# Design review: a helical minibinder for a Tll0287-like domain protein

Target, a Tll0287-like domain-containing protein from Cyclobacteriaceae (possibly one domain of it): MKKLTPIIPLLIFTQLLAACGDNKKIDRGVVEEVNKANEVKKVSDAEITAFAIKWGDEISQEAQTALIGTLQNAIGDKGITGAIDFCQTQALPITREVAEKHGVSIRRVSLKNRNPVNSPNDMEKTLLEAYAFNIENDIEIRPNIQKINDGEVLLYTRAITIPGALCLNCHGEPGKEVNEPTLEKIKAQYPEDKALGYKAGELRGMWSISLPKKEVVKNM

Starting minibinder, 65 residues: SLERLIKVQEIKDKADAFFAKIRKSLEKRLSKNKSKKGRKKLKKKIKKLDFIKVLVNQEFVRLME

Folding the sequences together gives this model.
Amino acid sequence: MKKLTPIIPLLIFTQLLAACGDNKKIDRGVVEEVNKANEVKKVSDAEITAFAIKWGDEISQEAQTALIGTLQNAIGDKGITGAIDFCQTQALPITREVAEKHGVSIRRVSLKNRNPVNSPNDMEKTLLEAYAFNIENDIEIRPNIQKINDGEVLLYTRAITIPGALCLNCHGEPGKEVNEPTLEKIKAQYPEDKALGYKAGELRGMWSISLPKKEVVKNM
Amino acid sequence: SLERLIKVQEIKDKADAFFAKIRKSLEKRLSKNKSKKGRKKLKKKIKKLDFIKVLVNQEFVRLME
Repeated sequence: MKKLTPIIPLLIFTQLLAACGDNKKIDRGVVEEVNKANEVKKVSDAEITAFAIKWGDEISQEAQTALIGTLQNAIGDKGITGAIDFCQTQALPITREVAEKHGVSIRRVSLKNRNPVNSPNDMEKTLLEAYAFNIENDIEIRPNIQKINDGEVLLYTRAITIPGALCLNCHGEPGKEVNEPTLEKIKAQYPEDKALGYKAGELRGMWSISLPKKEVVKNM
Repeated sequence: SLERLIKVQEIKDKADAFFAKIRKSLEKRLSKNKSKKGRKKLKKKIKKLDFIKVLVNQEFVRLME
């Protein structure tokens, strides 16, 4: 399946759902009250999900803008090699500040992480592999949103790709895009680094944002 | 429209329940299987199921927009 069209999985799934049964033993008055409550819950859930997607988009863009801006300043001040310190000293505090501002949890995770703290858990790994599949098969990548913790948290994820040659100075192939002084500094500060050998357009990682349902509702 | 979002959310909830039911069945088979080869095959099926769920969920996000 080199090209996955989005219509086929949805159509197959909807046909499978049509086989559900009913329950005729329940009193009609009770069924009517349950149906009313279910309709109100469906409206609330749909609105919560739609807002959570929008809010995750806004939070991830805010965090990315802050990180990119700080990284660009570091490169301007210290050059590419000198800016390697940025990941160790600045990237996590900037992300944490945005997370605290919104009352959410934010992680940047990768299958090929430079900082060990950015290693994905099992769920995040599956999401990253799906994003990599999308990119490899020219399928448009989109955010993901899932209920976790018994519906108390909505997990929003958004892929991060390598945009171009500037990023390859630190993430490209050693001895090609990554010069020797930069490689030496990466290895000294990140002895477990896995974030070399990238190409433009490749999946770098993803934003993994845990949105407490209460905070989603509060901010609607 | 709000009616469209409600219909999309309903289908997503049914999809999530369907995937959860299949996953529970595979986990039960995994807990009963003692062979190294059989367990590896079942774990691979569970991983594939989770992967397909993510791809389907991305479509529901598009429809929610």

The site spanned two target helices, around D45 to D57 and T126 to N134, and the loop and strand from R142 to K147. The binder's first helix met the region around target A46, while its second supplied most of the contacts. All structures, and every verdict on whether a substitution helped, hurt or left binding alone, were computed rather than measured. Each mutant was compared with the parent sequence, meaning the best design up to that point.

## The binder's C-terminal end and target R142

R62A was predicted to be neutral. Alanine kept contact with target R142 without placing a second positive charge beside it, but that relief brought no evident benefit, and the parent sequence stayed.

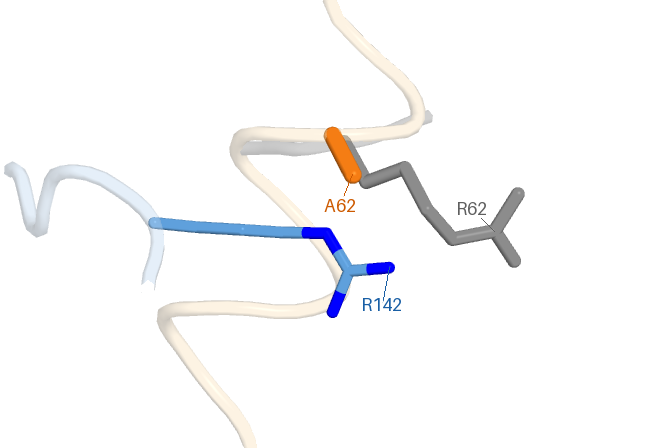
R62A beside target R142, with the old side chain in gray, the new one in orange and target residues in blue. Here and below, any dashes link polar atoms that lie close in one sampled model; the text counts only contacts that most of the models share.

E65F also ranked level with the parent sequence. Glutamate had formed a salt bridge with target R142 while lying near the acidic D57. Phenylalanine instead covered target A50 and I53, which binder M64 ceased to touch, so one nonpolar contact may simply have replaced another.

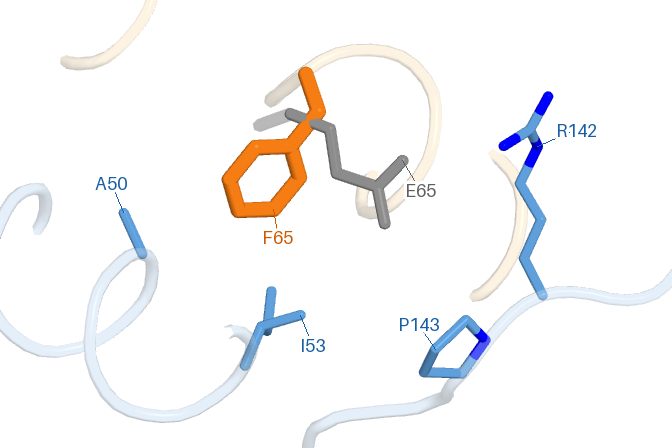
E65F with target A50, I53, R142 and P143.

F18E+F60D+R62H ranked far lower, and the binder could not be placed reliably. Neither phenylalanine had consistently touched the target, so introducing charges there may have disturbed the binder's own core, although no substitution was tested alone.

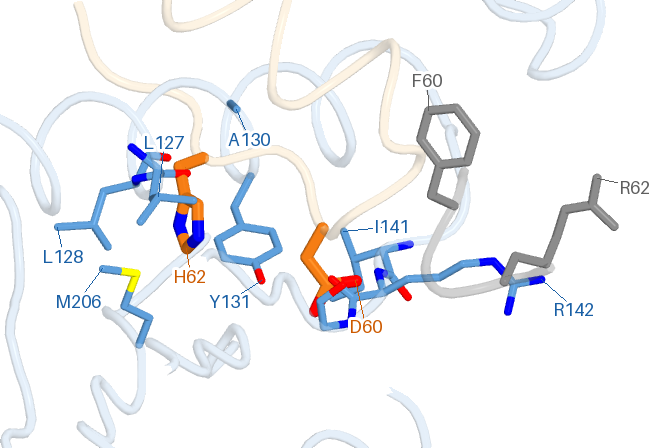
R62H and F60D overlaid on the earlier pose, near target Y131, R142 and P143.

## The target strand and its flanking helices

N57S was predicted to be beneficial and entered the parent sequence. Asparagine had hydrogen-bonded to target N144 and the I145 backbone. Serine bonded to Q146 instead, and the backbone of binder V54 gained a hydrogen bond to target N144. The shorter side chain plausibly let the helix settle better against the strand.

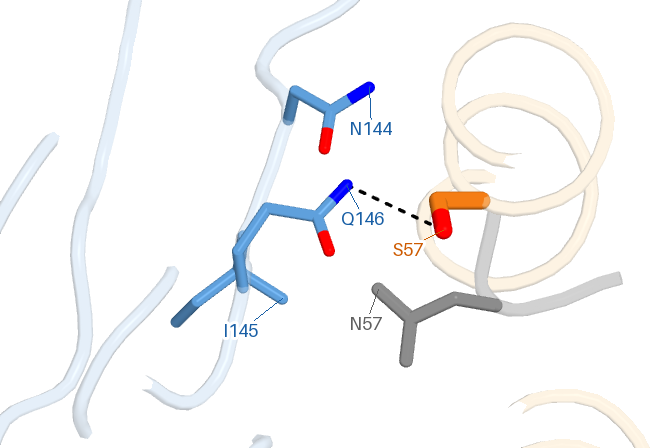
N57S with target N144, I145 and Q146.

With M64L, the modelled interaction got weaker, so methionine stayed. It had stretched across target A46, T49, A50 and I53, whereas leucine reached only T49. A flexible, unbranched chain seemed better suited to this helical surface.

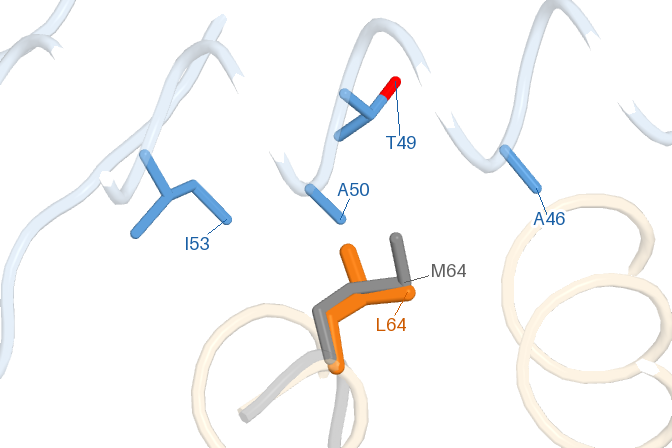
M64L with target A46, T49, A50 and I53.

Q58F ranked far higher and was carried forward. Glutamine's hydrogen bond to target N134 gave way to a ring resting against A130, Y131, R142, P143 and N144. Filling the space between the target's helix and loop probably outweighed the lost polar contact.

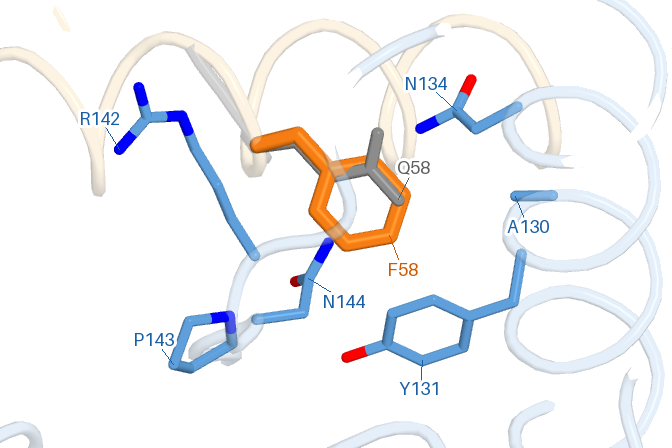
Q58F among target A130, Y131, N134 and R142 to N144.

## Along the binder's second helix

K45E left the ranking essentially unchanged and was not kept. Neither side chain at this binder position made lasting contact with the target, consistent with indifference to the charge reversal.

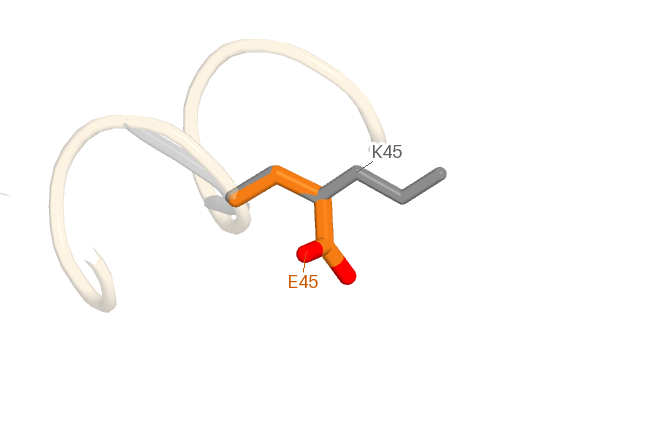
K45E, with the old binder overlaid on the new pose and no target residue near enough to draw.

Under L5M+S57N+R62Q, the modelled interface deteriorated sharply. Binder M5 contacted target A46, and Q62 stayed against target R142. The restored asparagine recovered its earlier hydrogen bonds, but the bond from binder V54 to target N144 disappeared and F58 lost target R142. This agreed with the earlier preference for serine, though the other substitutions may have contributed.

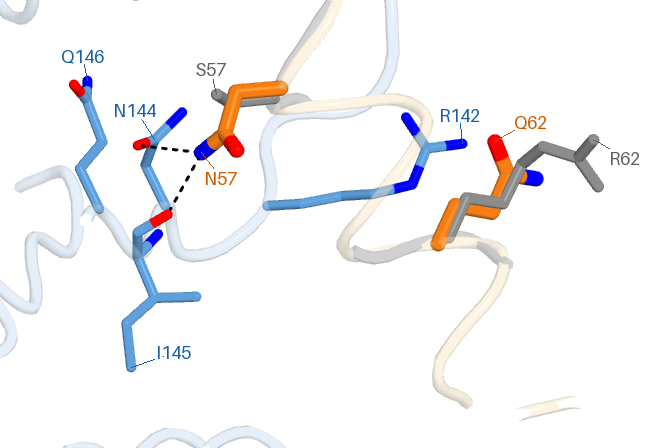
S57N and R62Q near target R142 and N144 to Q146, with the old binder overlaid on the new pose.

D50A was predicted to be neutral and was not adopted. Both aspartate and alanine only grazed target T126, leaving little to gain or lose.

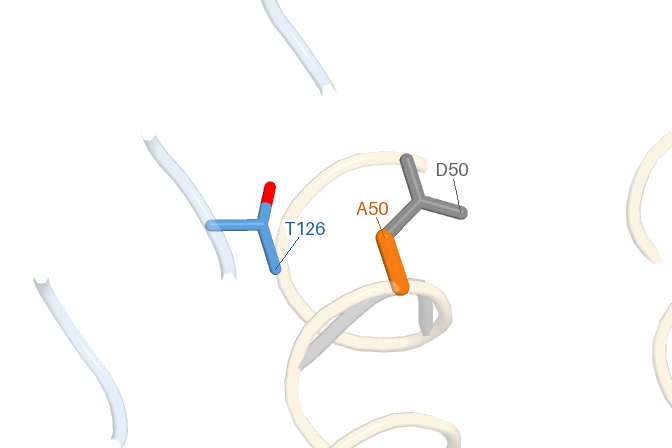
D50A beside target T126, with the old binder overlaid on the new pose.

V61D ranked about the same, and valine remained. It had lain against target I53 and P143 to I145; in a shifted pose, aspartate touched R142 and hydrogen-bonded to N144. Binder K53 also gained a bond to target Q146, so new polar contacts may have offset the lost packing.

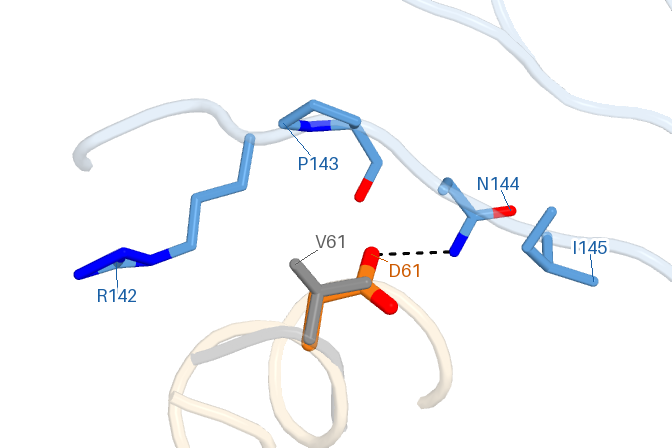
V61D with target R142 to I145, the old binder overlaid on the new pose.

## The groove between target Y131 and the strand

F58M was predicted to be strongly deleterious. Methionine retained target A130, Y131 and N144 but missed R142 and P143, and binder V54 lost its backbone hydrogen bond. Hydrophobicity alone apparently could not replace the broad ring.

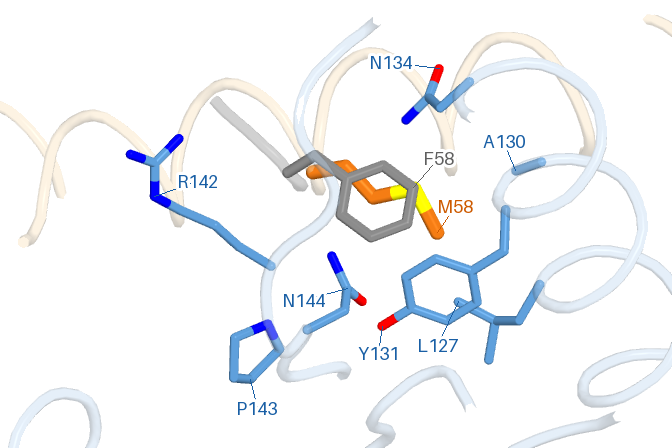
F58M among target A130, Y131 and R142 to N144.

L55T+F58Y+R62F ranked far lower and yielded no dependable pose. It altered the binder residues that had met target F133, the groove and R142 all at once. Tyrosine's hydroxyl might have fitted poorly, but there were no reliable contacts to show the cause.

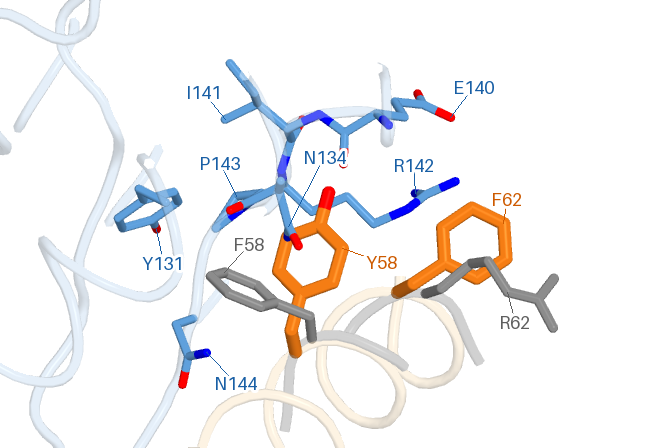
F58Y and R62F overlaid on the earlier pose, near target Y131, N134 and E140 to N144.

L2F+Q9N+F58H made the modelled interaction much weaker. Histidine turned to target I141, R142 and the E140 backbone, leaving A130 and Y131. On the binder's first helix, N9 lacked glutamine's hydrogen bond to target T49, and F2 only brushed target E47. Any of these losses could have mattered.

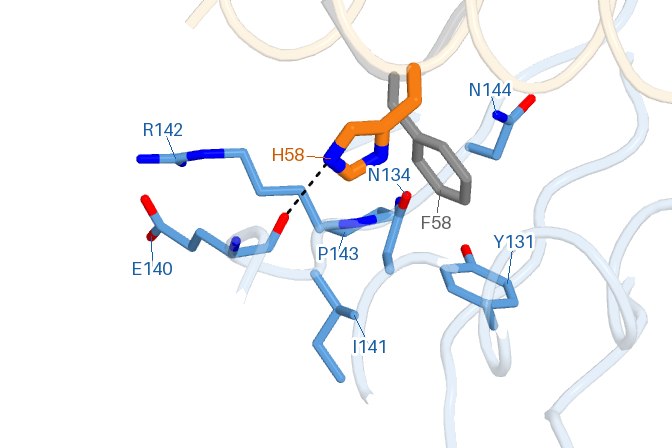
F58H with target Y131, N134 and E140 to N144.

With S57Y, the modelled interface deteriorated greatly. Tyrosine leaned on target Q146 without serine's hydrogen bond, while binder F60 and V61 both lost target I145. Its bulk probably held the helix away from the strand.

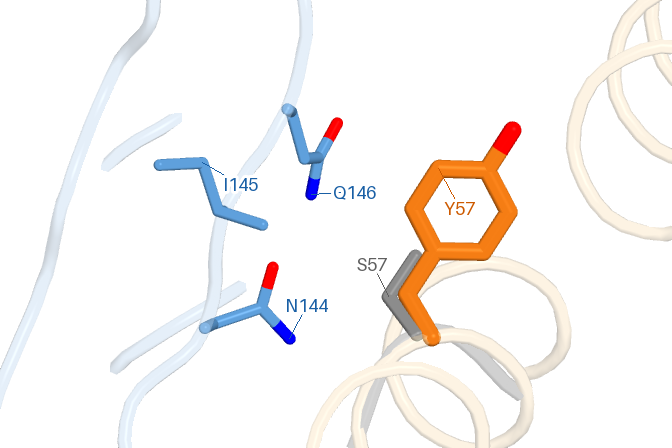
S57Y beside target N144 to Q146, with the old binder overlaid on the new pose.

L2R+Q9M+V61Y ranked far below the parent sequence. Binder R2 met target V43 in place of E47, and M9 could not keep the hydrogen bond to target T49. Tyrosine bonded to the target I145 backbone, but the pose moved and binder F58 lost R142 and P143. Crowding at position 61 was one possible cause.

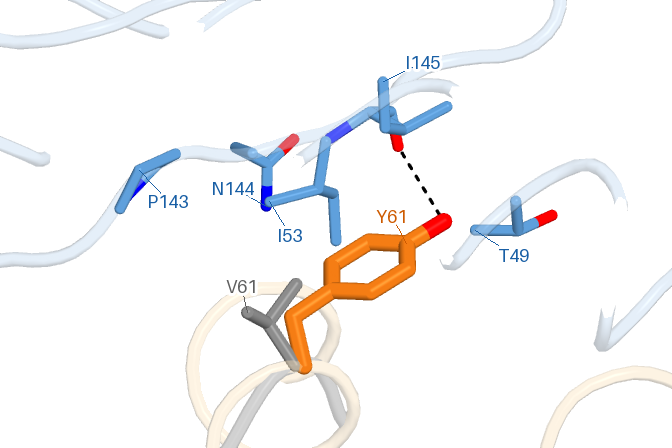
V61Y with target T49, I53 and P143 to I145, the old binder overlaid on the new pose.

K37R+S57G+F58Q was predicted to be neutral, so the parent sequence still carried only N57S+Q58F. Binder residue 37 stayed clear of the target, glycine skimmed target N144 and Q146, and glutamine regained its bond to N134. These contacts did not explain why losing the ring cost so little. Glycine may have compensated by allowing a closer approach, but it was never tested alone.

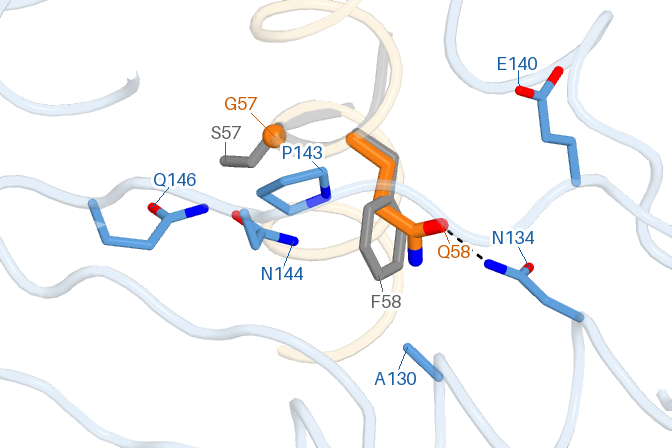
F58Q and S57G near target A130, N134, N144 and Q146, with the old binder overlaid on the new pose.

## The edges of the site, near target D45 and T126

Q9E+K12M+E65Q ranked higher and became the parent sequence. Binder E9 kept the hydrogen bond to target T49 and added a salt bridge to K147, despite lying near the acidic D45. Binder M12 lightly touched target T49 and I145, and Q65 exchanged a salt bridge with target R142 for contact with I53. The K147 pairing was a plausible contributor, but the gain belonged to the set.

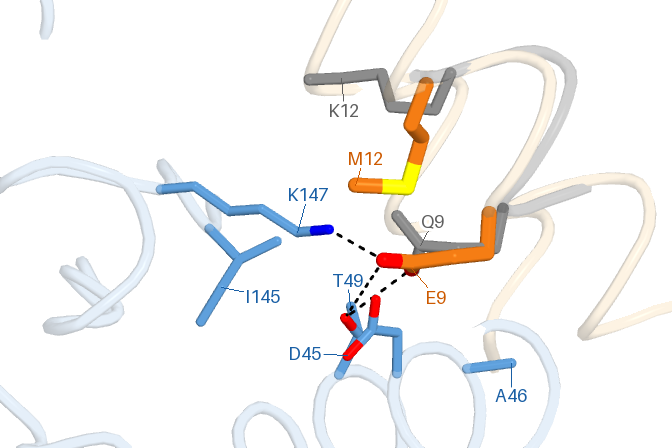
Q9E and K12M with target D45, A46, T49, I145 and K147.

K53S+V54Q+Q65Y was predicted to be highly deleterious and was not retained. Binder S53 lost a glancing contact with target Q146, while Y65 added contacts with target R142 and P143. Q54 kept valine's neighbours and bonded to target Q146, but binder S57 lost its bonds to both N144 and Q146. Glutamine may have displaced serine from the strand, though its effect was not isolated.

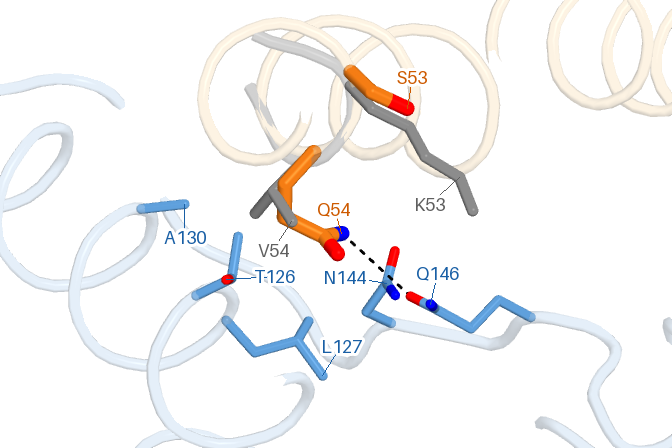
V54Q and K53S near target T126, L127, A130, N144 and Q146, with the old binder overlaid on the new pose.

## The interface as a whole

The best design carried Q9E+K12M+N57S+Q58F+E65Q and ranked far higher than the start, with a confidently predicted interface.

Its sequence: SLERLIKVEEIMDKADAFFAKIRKSLEKRLSKNKSKKGRKKLKKKIKKLDFIKVLVSFEFVRLMQ

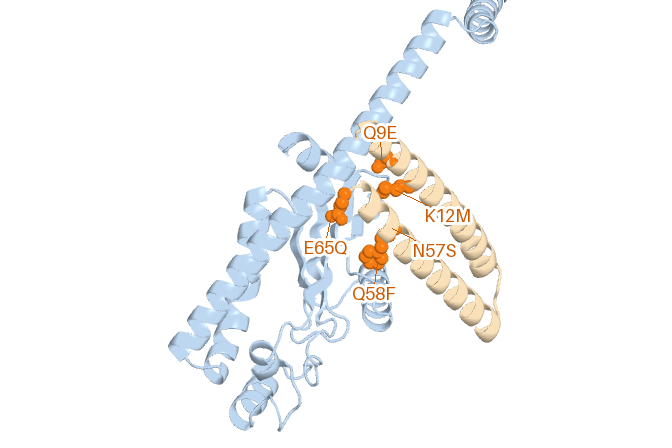
The whole final complex, with the target in pale blue, the binder in pale orange and side chains that differ from the start as orange spheres.

The predictions favored a small residue at binder position 57, with serine bonding to target N144 and Q146, next to a phenylalanine at 58 lying between target Y131 and the R142 to N144 segment. They preferred methionine to leucine at 64, across target A46 to I53. Binder F51, V54 and L55 provided nonpolar cover for the target's T126 to F133 helix, though none was varied alone. V61 linked target I53 to the strand, yet aspartate was tolerated there. At binder position 9, combined mutants pointed to a side chain able to hydrogen-bond to target T49, with glutamate also pairing with K147.

The predictions disfavored bulk at 57 and methionine at 58. Less certainly, because they came in combinations, they also disfavored histidine or tyrosine at 58, tyrosine at 61, glutamine at 54 and acids replacing binder F18 and F60. Single substitutions at binder positions 45, 50, 62 and 65 made little predicted difference.